# Single mutations in a minibinder against a ubiquitin-like protease domain

The starting design was a helical minibinder of 68 residues, modelled against a protein from the fungal family Physalacriaceae that contains a ubiquitin-like protease domain.

Target sequence: MLSNEYDIYVAQFGHPLLRGAKHWSIVVMTDPKKMTGIAYQISGGTETYEVKPPEGVDLLDTPTYMGRVKVGKVSSNMVYGDNGVVSLGFILTRTPVVLGNVHWNCQNWVAEGLKRLKDAHHSIDDDSLESLQRRLSSVERESRD

Starting binder sequence: NSYRQFESMSDLVEFIEEAAEENGLESDDDKAELAKDFLKYFSGLLDLLMESEEDELREVVKEFIKQR

The binder lay against a surface made largely of loops. From its second helix, Y41 rested on target P63, and F42 on target H15 and T64. In the following loop, the backbone of binder G44 hydrogen-bonded to target H23, while L45 sat among target F13, G14, H23 and T64. The third helix placed D47 against target Y49, and L48 against target L18 and G20. From the fourth helix, E56 touched target L18 and formed a salt bridge with target R19, and V60 covered target H15, L17 and L18.

All structures and mutational effects described here were inferred from computer predictions, and none was measured. Each step made one mutation in the template, meaning the best design up to that point, and was judged against it.

## Step 1: D47T

D47T, in the binder's third helix, was predicted to be damaging. The aspartate had lain against target Y49, whereas the threonine hydrogen-bonded to the backbone of target G44, and binder E63 gained a contact with target L17. These gains evidently did not make up for the change, perhaps because the charge or shape of aspartate suited the position better. The starting design remained the template.

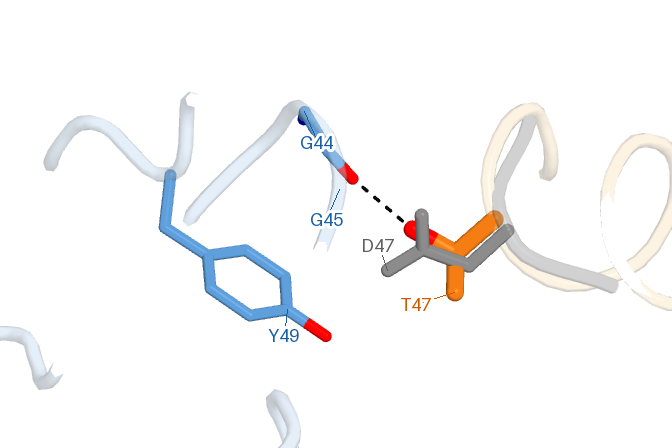
D47T beside target G44, G45 and Y49, with the old side chain in gray, the new one in orange and target residues in blue. Dashes in these pictures mark polar contacts in a single prediction; the discussion ignores those that don't recur across predictions.

## Step 2: Y41P

Replacing Y41 of the second helix with proline weakened predicted binding. The tyrosine had rested on target P63, but the proline only grazed target T64. Binder L45 also lost its contact with target G14, and E56 its packing against target R19. Aromatic rings pack well against proline, so removing this one probably cost a useful surface, and the new proline may also have strained the helix. Tyrosine was retained.

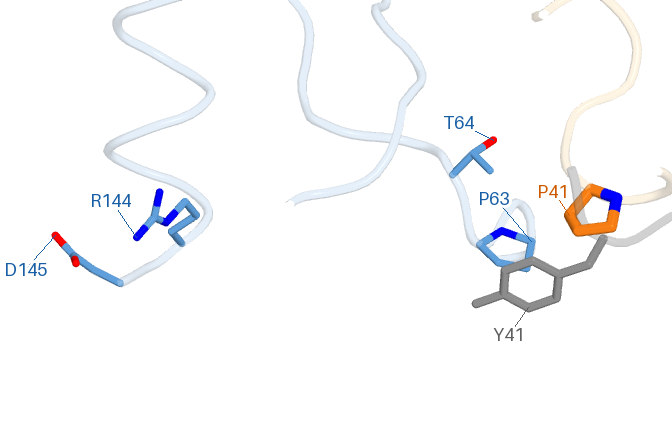
Y41P with target P63, T64, R144 and D145.

## Step 3: L45G

L45G was predicted to be neutral. The loop leucine had touched target F13, G14, H23 and T64, while glycine kept only a marginal contact with H23. The binder shifted, however, bringing its F42 against target L18, E59 against target L17 and E63 into a hydrogen bond with target H15. These contacts may have offset the missing side chain. The template was unchanged.

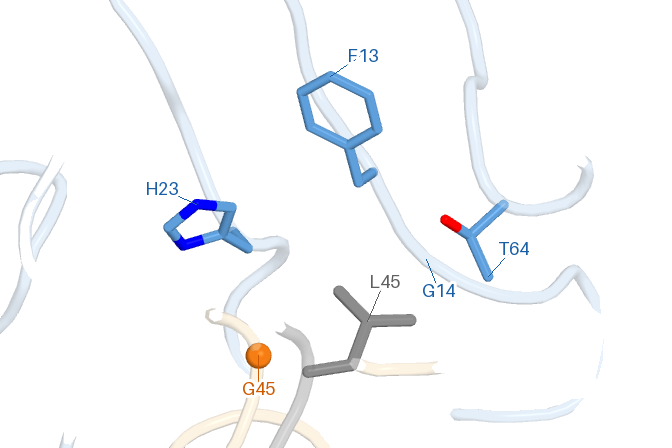
L45G with target F13, G14, H23 and T64.

## Step 4: L48G

L48G, in the third helix, was predicted to be severely deleterious. Leucine had covered target L18 and G20, and with glycine the binder could no longer be placed with confidence. Glycine offers no side chain to the target and tends to destabilize helices, so either the interface or the helix supporting it may have suffered. The mutation was discarded.

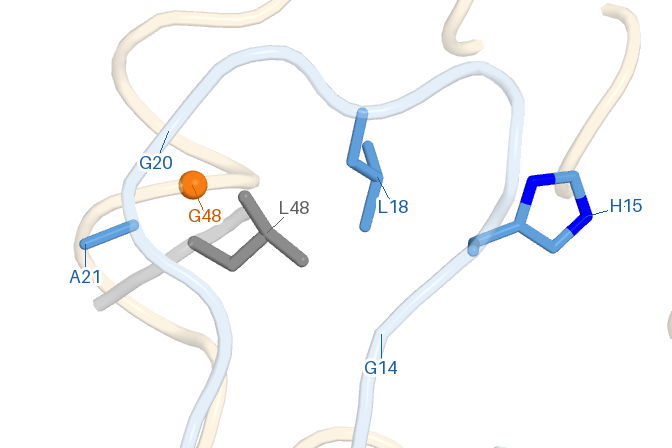
L48G with target G14, H15, L18, G20 and A21.

## Step 5: N1L

At the binder's amino terminus, N1L was predicted to be tolerated. Neither asparagine nor leucine made a lasting contact with the target, so the added hydrophobic surface presumably had nothing to pack against. The template kept its asparagine.

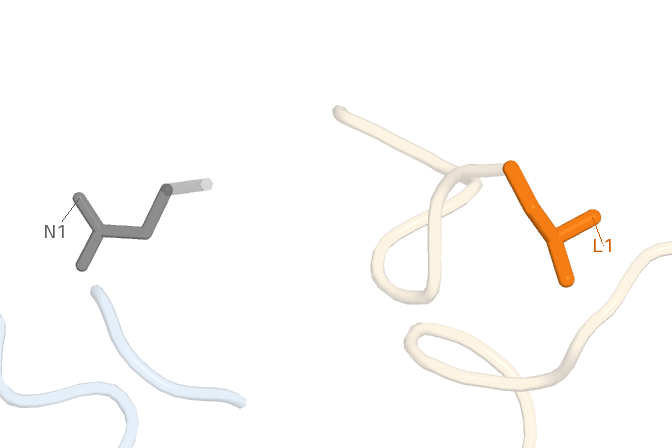
N1L, with the old binder laid onto the new pose and no target residue near enough to be drawn.

## Step 6: E56Q

E56Q, in the fourth helix, was inferior by the score. The glutamate had lain against target L18 and R19 and paired with the arginine's positive charge, whereas the glutamine variant had no reliable placement. Because glutamine is nearly the same size but uncharged, the result suggested that the negative charge helped to position the binder. Glutamate stayed.

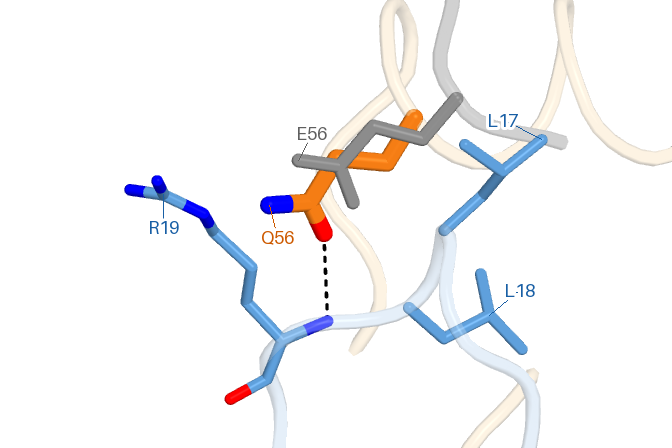
E56Q with target L17, L18 and R19.

## Step 7: L48E

L48E was predicted to be advantageous. The leucine's contacts with target L18 and G20 gave way to a glutamate that lay against target H23 and hydrogen-bonded to it. The binder shifted so that its D47 met target S43 and G44 and bonded to the backbone of the latter, while its L45 left target H23.

A carboxylate is a good partner for a histidine ring, and this pairing plausibly anchored the new arrangement. Unlike glycine, glutamate also preserved a substantial side chain that suits a helix. The L48E design became the template.

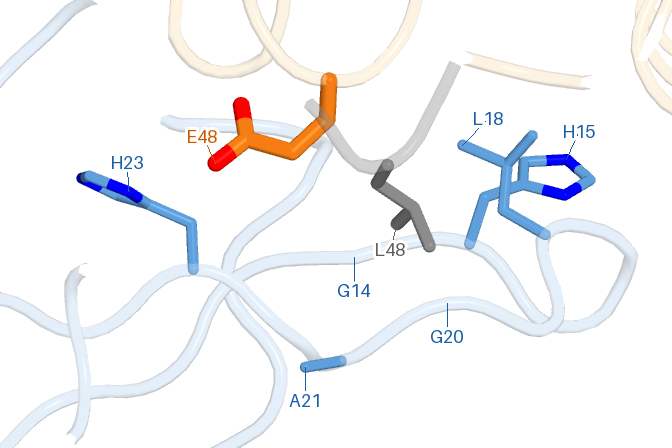
L48E with target G14, H15, L18, G20, A21 and H23.

## Step 8: S2E

S2E left predicted binding essentially unchanged. The serine, near the binder's amino terminus, had only brushed target E47, and the glutamate found no consistent partner. The position appeared too peripheral for an added charge to matter, and the mutation was not carried forward.

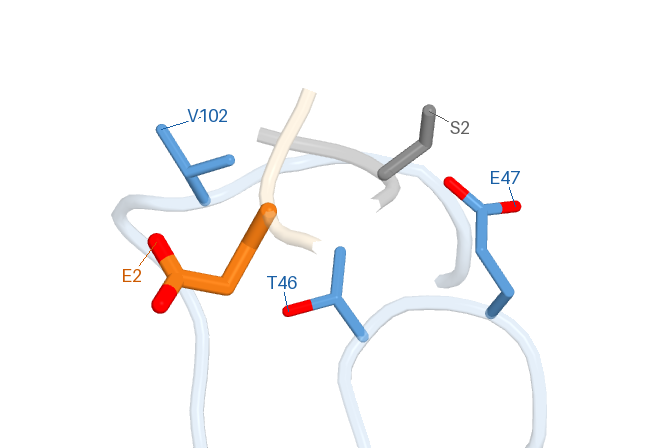
S2E with target T46, E47 and V102.

## Step 9: L49F

L49F, in the binder's third helix, was predicted to be highly damaging. The leucine had made only slight contact with target L18, yet with phenylalanine no dependable complex emerged. So small a contact did not explain the loss, although the larger ring may have crowded the interface or disturbed packing between the binder's own helices. Leucine was kept.

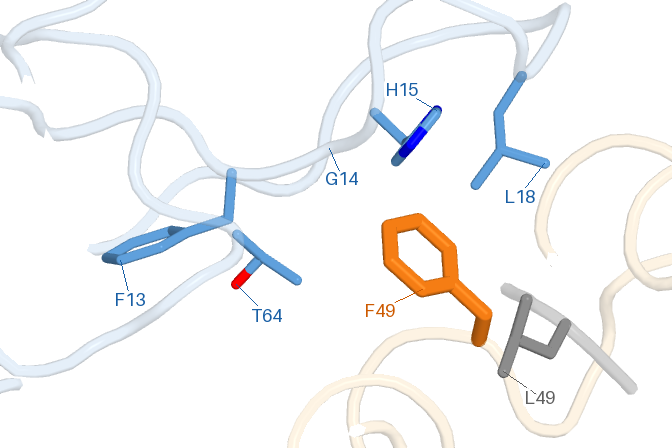
L49F with target F13, G14, H15, L18 and T64.

## Step 10: E59F

With E59F in the fourth helix, predicted binding was much weaker. The phenylalanine packed against target L17, which the glutamate had scarcely reached, but binder E48 lost both its hydrogen bond and its packing with target H23. A hydrophobic gain at one edge thus seemed to come at the expense of a more valuable polar contact elsewhere. The template stood.

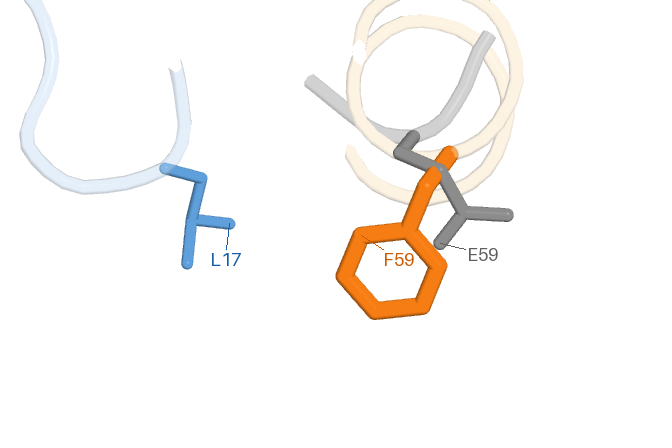
E59F with target L17.

## Step 11: L45F

L45F was markedly inferior by the score. In the template, the loop leucine lay against target F13, G14 and T64, whereas the phenylalanine variant could not be positioned confidently. Since glycine had been tolerated here, albeit in the starting design, the site appeared more sensitive to excess bulk than to an absent side chain. The mutation was rejected.

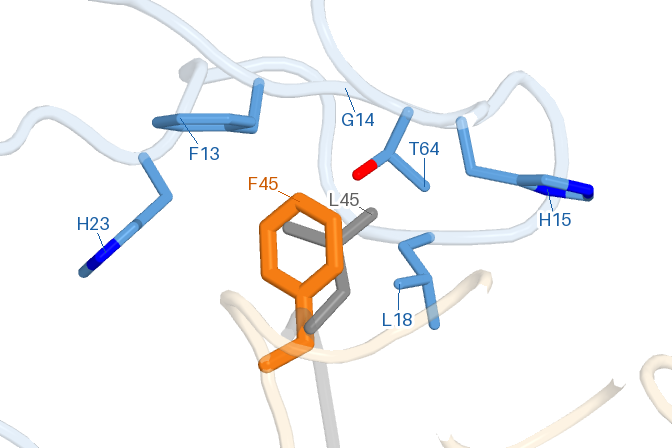
L45F with target F13, G14, H15, L18, H23 and T64.

## Step 12: V60M

V60M, in the fourth helix, was predicted to be deleterious. Methionine touched the same target residues as valine, namely H15, L17 and L18, so the contacts alone did not account for the result. The compact valine may simply have fitted this loop better than a longer, more flexible chain, and it was retained.

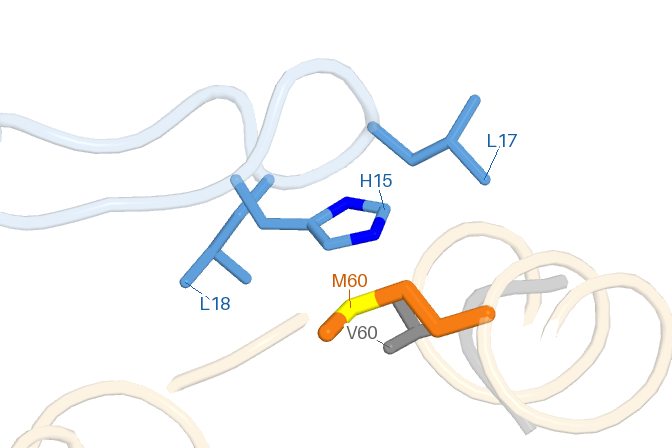
V60M with target H15, L17 and L18.

## Step 13: E56P

E56P made predicted binding far weaker. The glutamate had rested on target R19, whereas proline met target L17 and the binder moved. Binder G44 and L45 regained their contacts with target H23, and binder L46 reached target G44, but D47 lost its hold on target S43 and G44, including the backbone hydrogen bond. Like glutamine, proline removed the negative charge near R19, and it may also have distorted the fourth helix. The template was not altered.

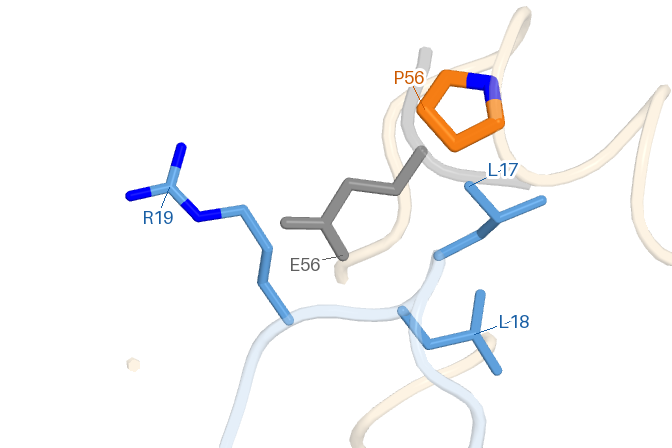
E56P with target L17, L18 and R19.

## Step 14: L45I

L45I was predicted to be beneficial. Isoleucine contacted target F13, G14 and T64 just as leucine had, and binder D47 lost its contact with target S43, so no new interaction explained the gain. Branching nearer the backbone may have steadied the loop or improved the fit without adding volume. This would agree with leucine having offered little over glycine, and with phenylalanine having been too large. The design carrying both L48E and L45I became the template.

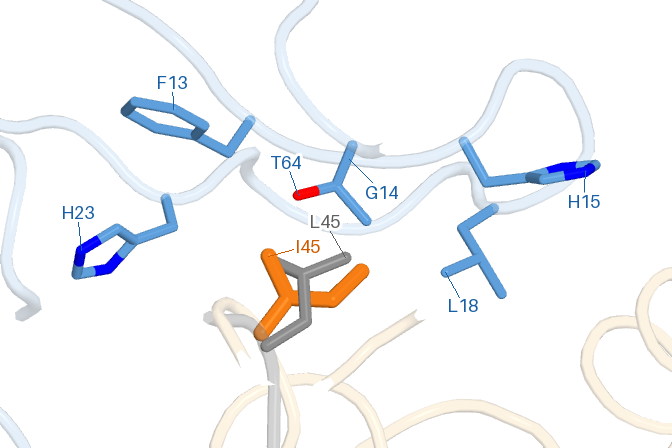
L45I with target F13, G14, H15, L18, H23 and T64.

## Step 15: Y41K

By the score, Y41K was inferior to the template. Lysine still reached target P63, and the binder gained a salt bridge from E56 to target R19 and a hydrogen bond from E63 to target H15. Binder E51, however, lost the hydrogen bond it made in the template to the backbone of target T46. Together with the proline result, this suggested that an aromatic face served better against P63. Tyrosine was again retained.

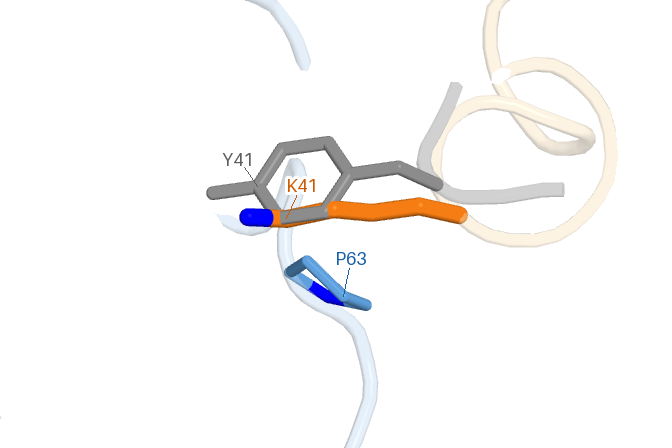
Y41K with target P63.

## Step 16: E48L

The reversion E48L was predicted to be damaging. Leucine settled against target G14, L18 and G20, giving up the glutamate's bond to target H23. Binder D47 took over that histidine but left target G44, and binder E51 lost its bond to the backbone of target T46. Glutamate at position 48 therefore seemed valuable partly because it left the neighbouring acids placed to reach the target's backbone, and it was kept.

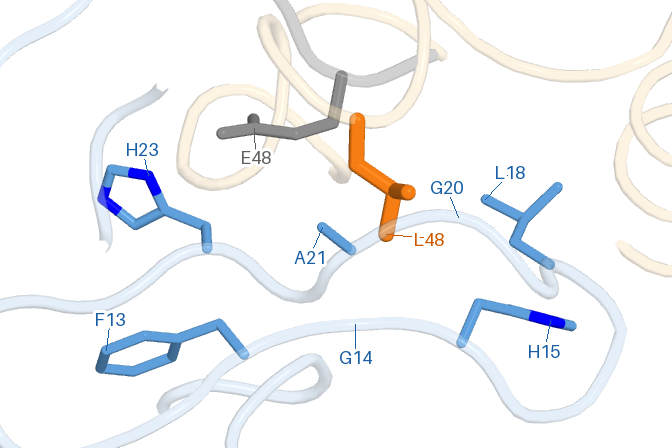
E48L with target F13, G14, H15, L18, G20, A21 and H23.

## Step 17: Q5M

Q5M, in the binder's amino-terminal loop, was predicted to be neutral. Neither glutamine nor methionine engaged the target persistently, consistent with the indifference of positions 1 and 2. The mutation was not adopted.

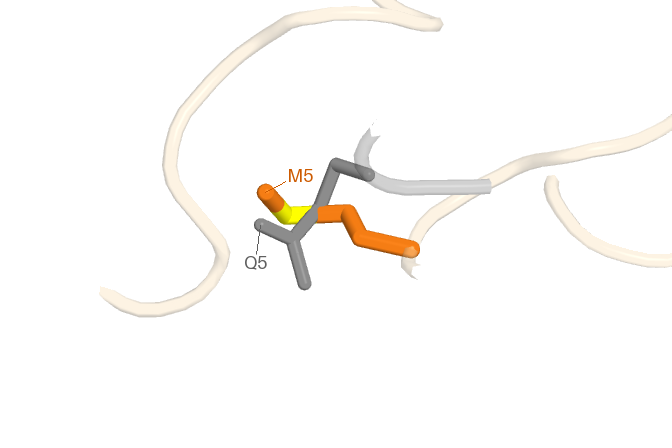
Q5M, with no target residue close enough to be shown.

## The final design

The best design overall was that of step 14, which combined L48E and L45I. It was far superior to the starting design by the score, and its interface was predicted with confidence.

Final binder sequence: NSYRQFESMSDLVEFIEEAAEENGLESDDDKAELAKDFLKYFSGILDELMESEEDELREVVKEFIKQR

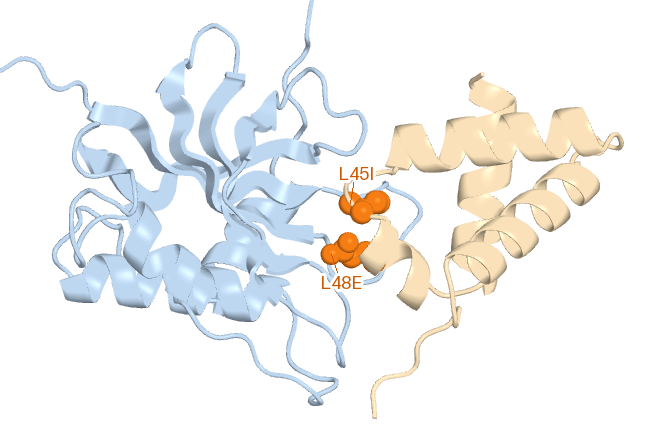
The whole final complex, with the target in pale blue, the binder in pale orange and the side chains that differ from the start as orange spheres.

## What the predictions favored

The predictions favored closely fitted hydrophobic side chains along the target's loops. These were tyrosine at binder position 41 against target P63, isoleucine at 45 against target F13, G14 and T64, and valine at 60 against target H15 and L18. Binder F42 on target H15 and T64, and E63 on target L17, also belonged to the final interface but were never varied.

Acidic side chains supplied the polar contacts. Glutamate was preferred at binder position 48, where it bonded to target H23, while D47 and the untested E51 bonded to the backbones of target G44 and T46, respectively. Position 56 also favored glutamate, which in the final model lay against target L18 and R19 and hydrogen-bonded to the arginine's backbone.

The changes to avoid, according to the predictions, were phenylalanine at binder positions 45, 49 or 59, a longer chain at 60, glycine or proline at the helical contact positions tested, and loss of the ring at 41 or of the acids at 47, 48 and 56. The substitutions near the amino terminus made little difference. Additional contacts did not by themselves mean stronger predicted binding, and the best model combined modest hydrophobic packing with an intact set of hydrogen bonds around target H23, G44 and T46.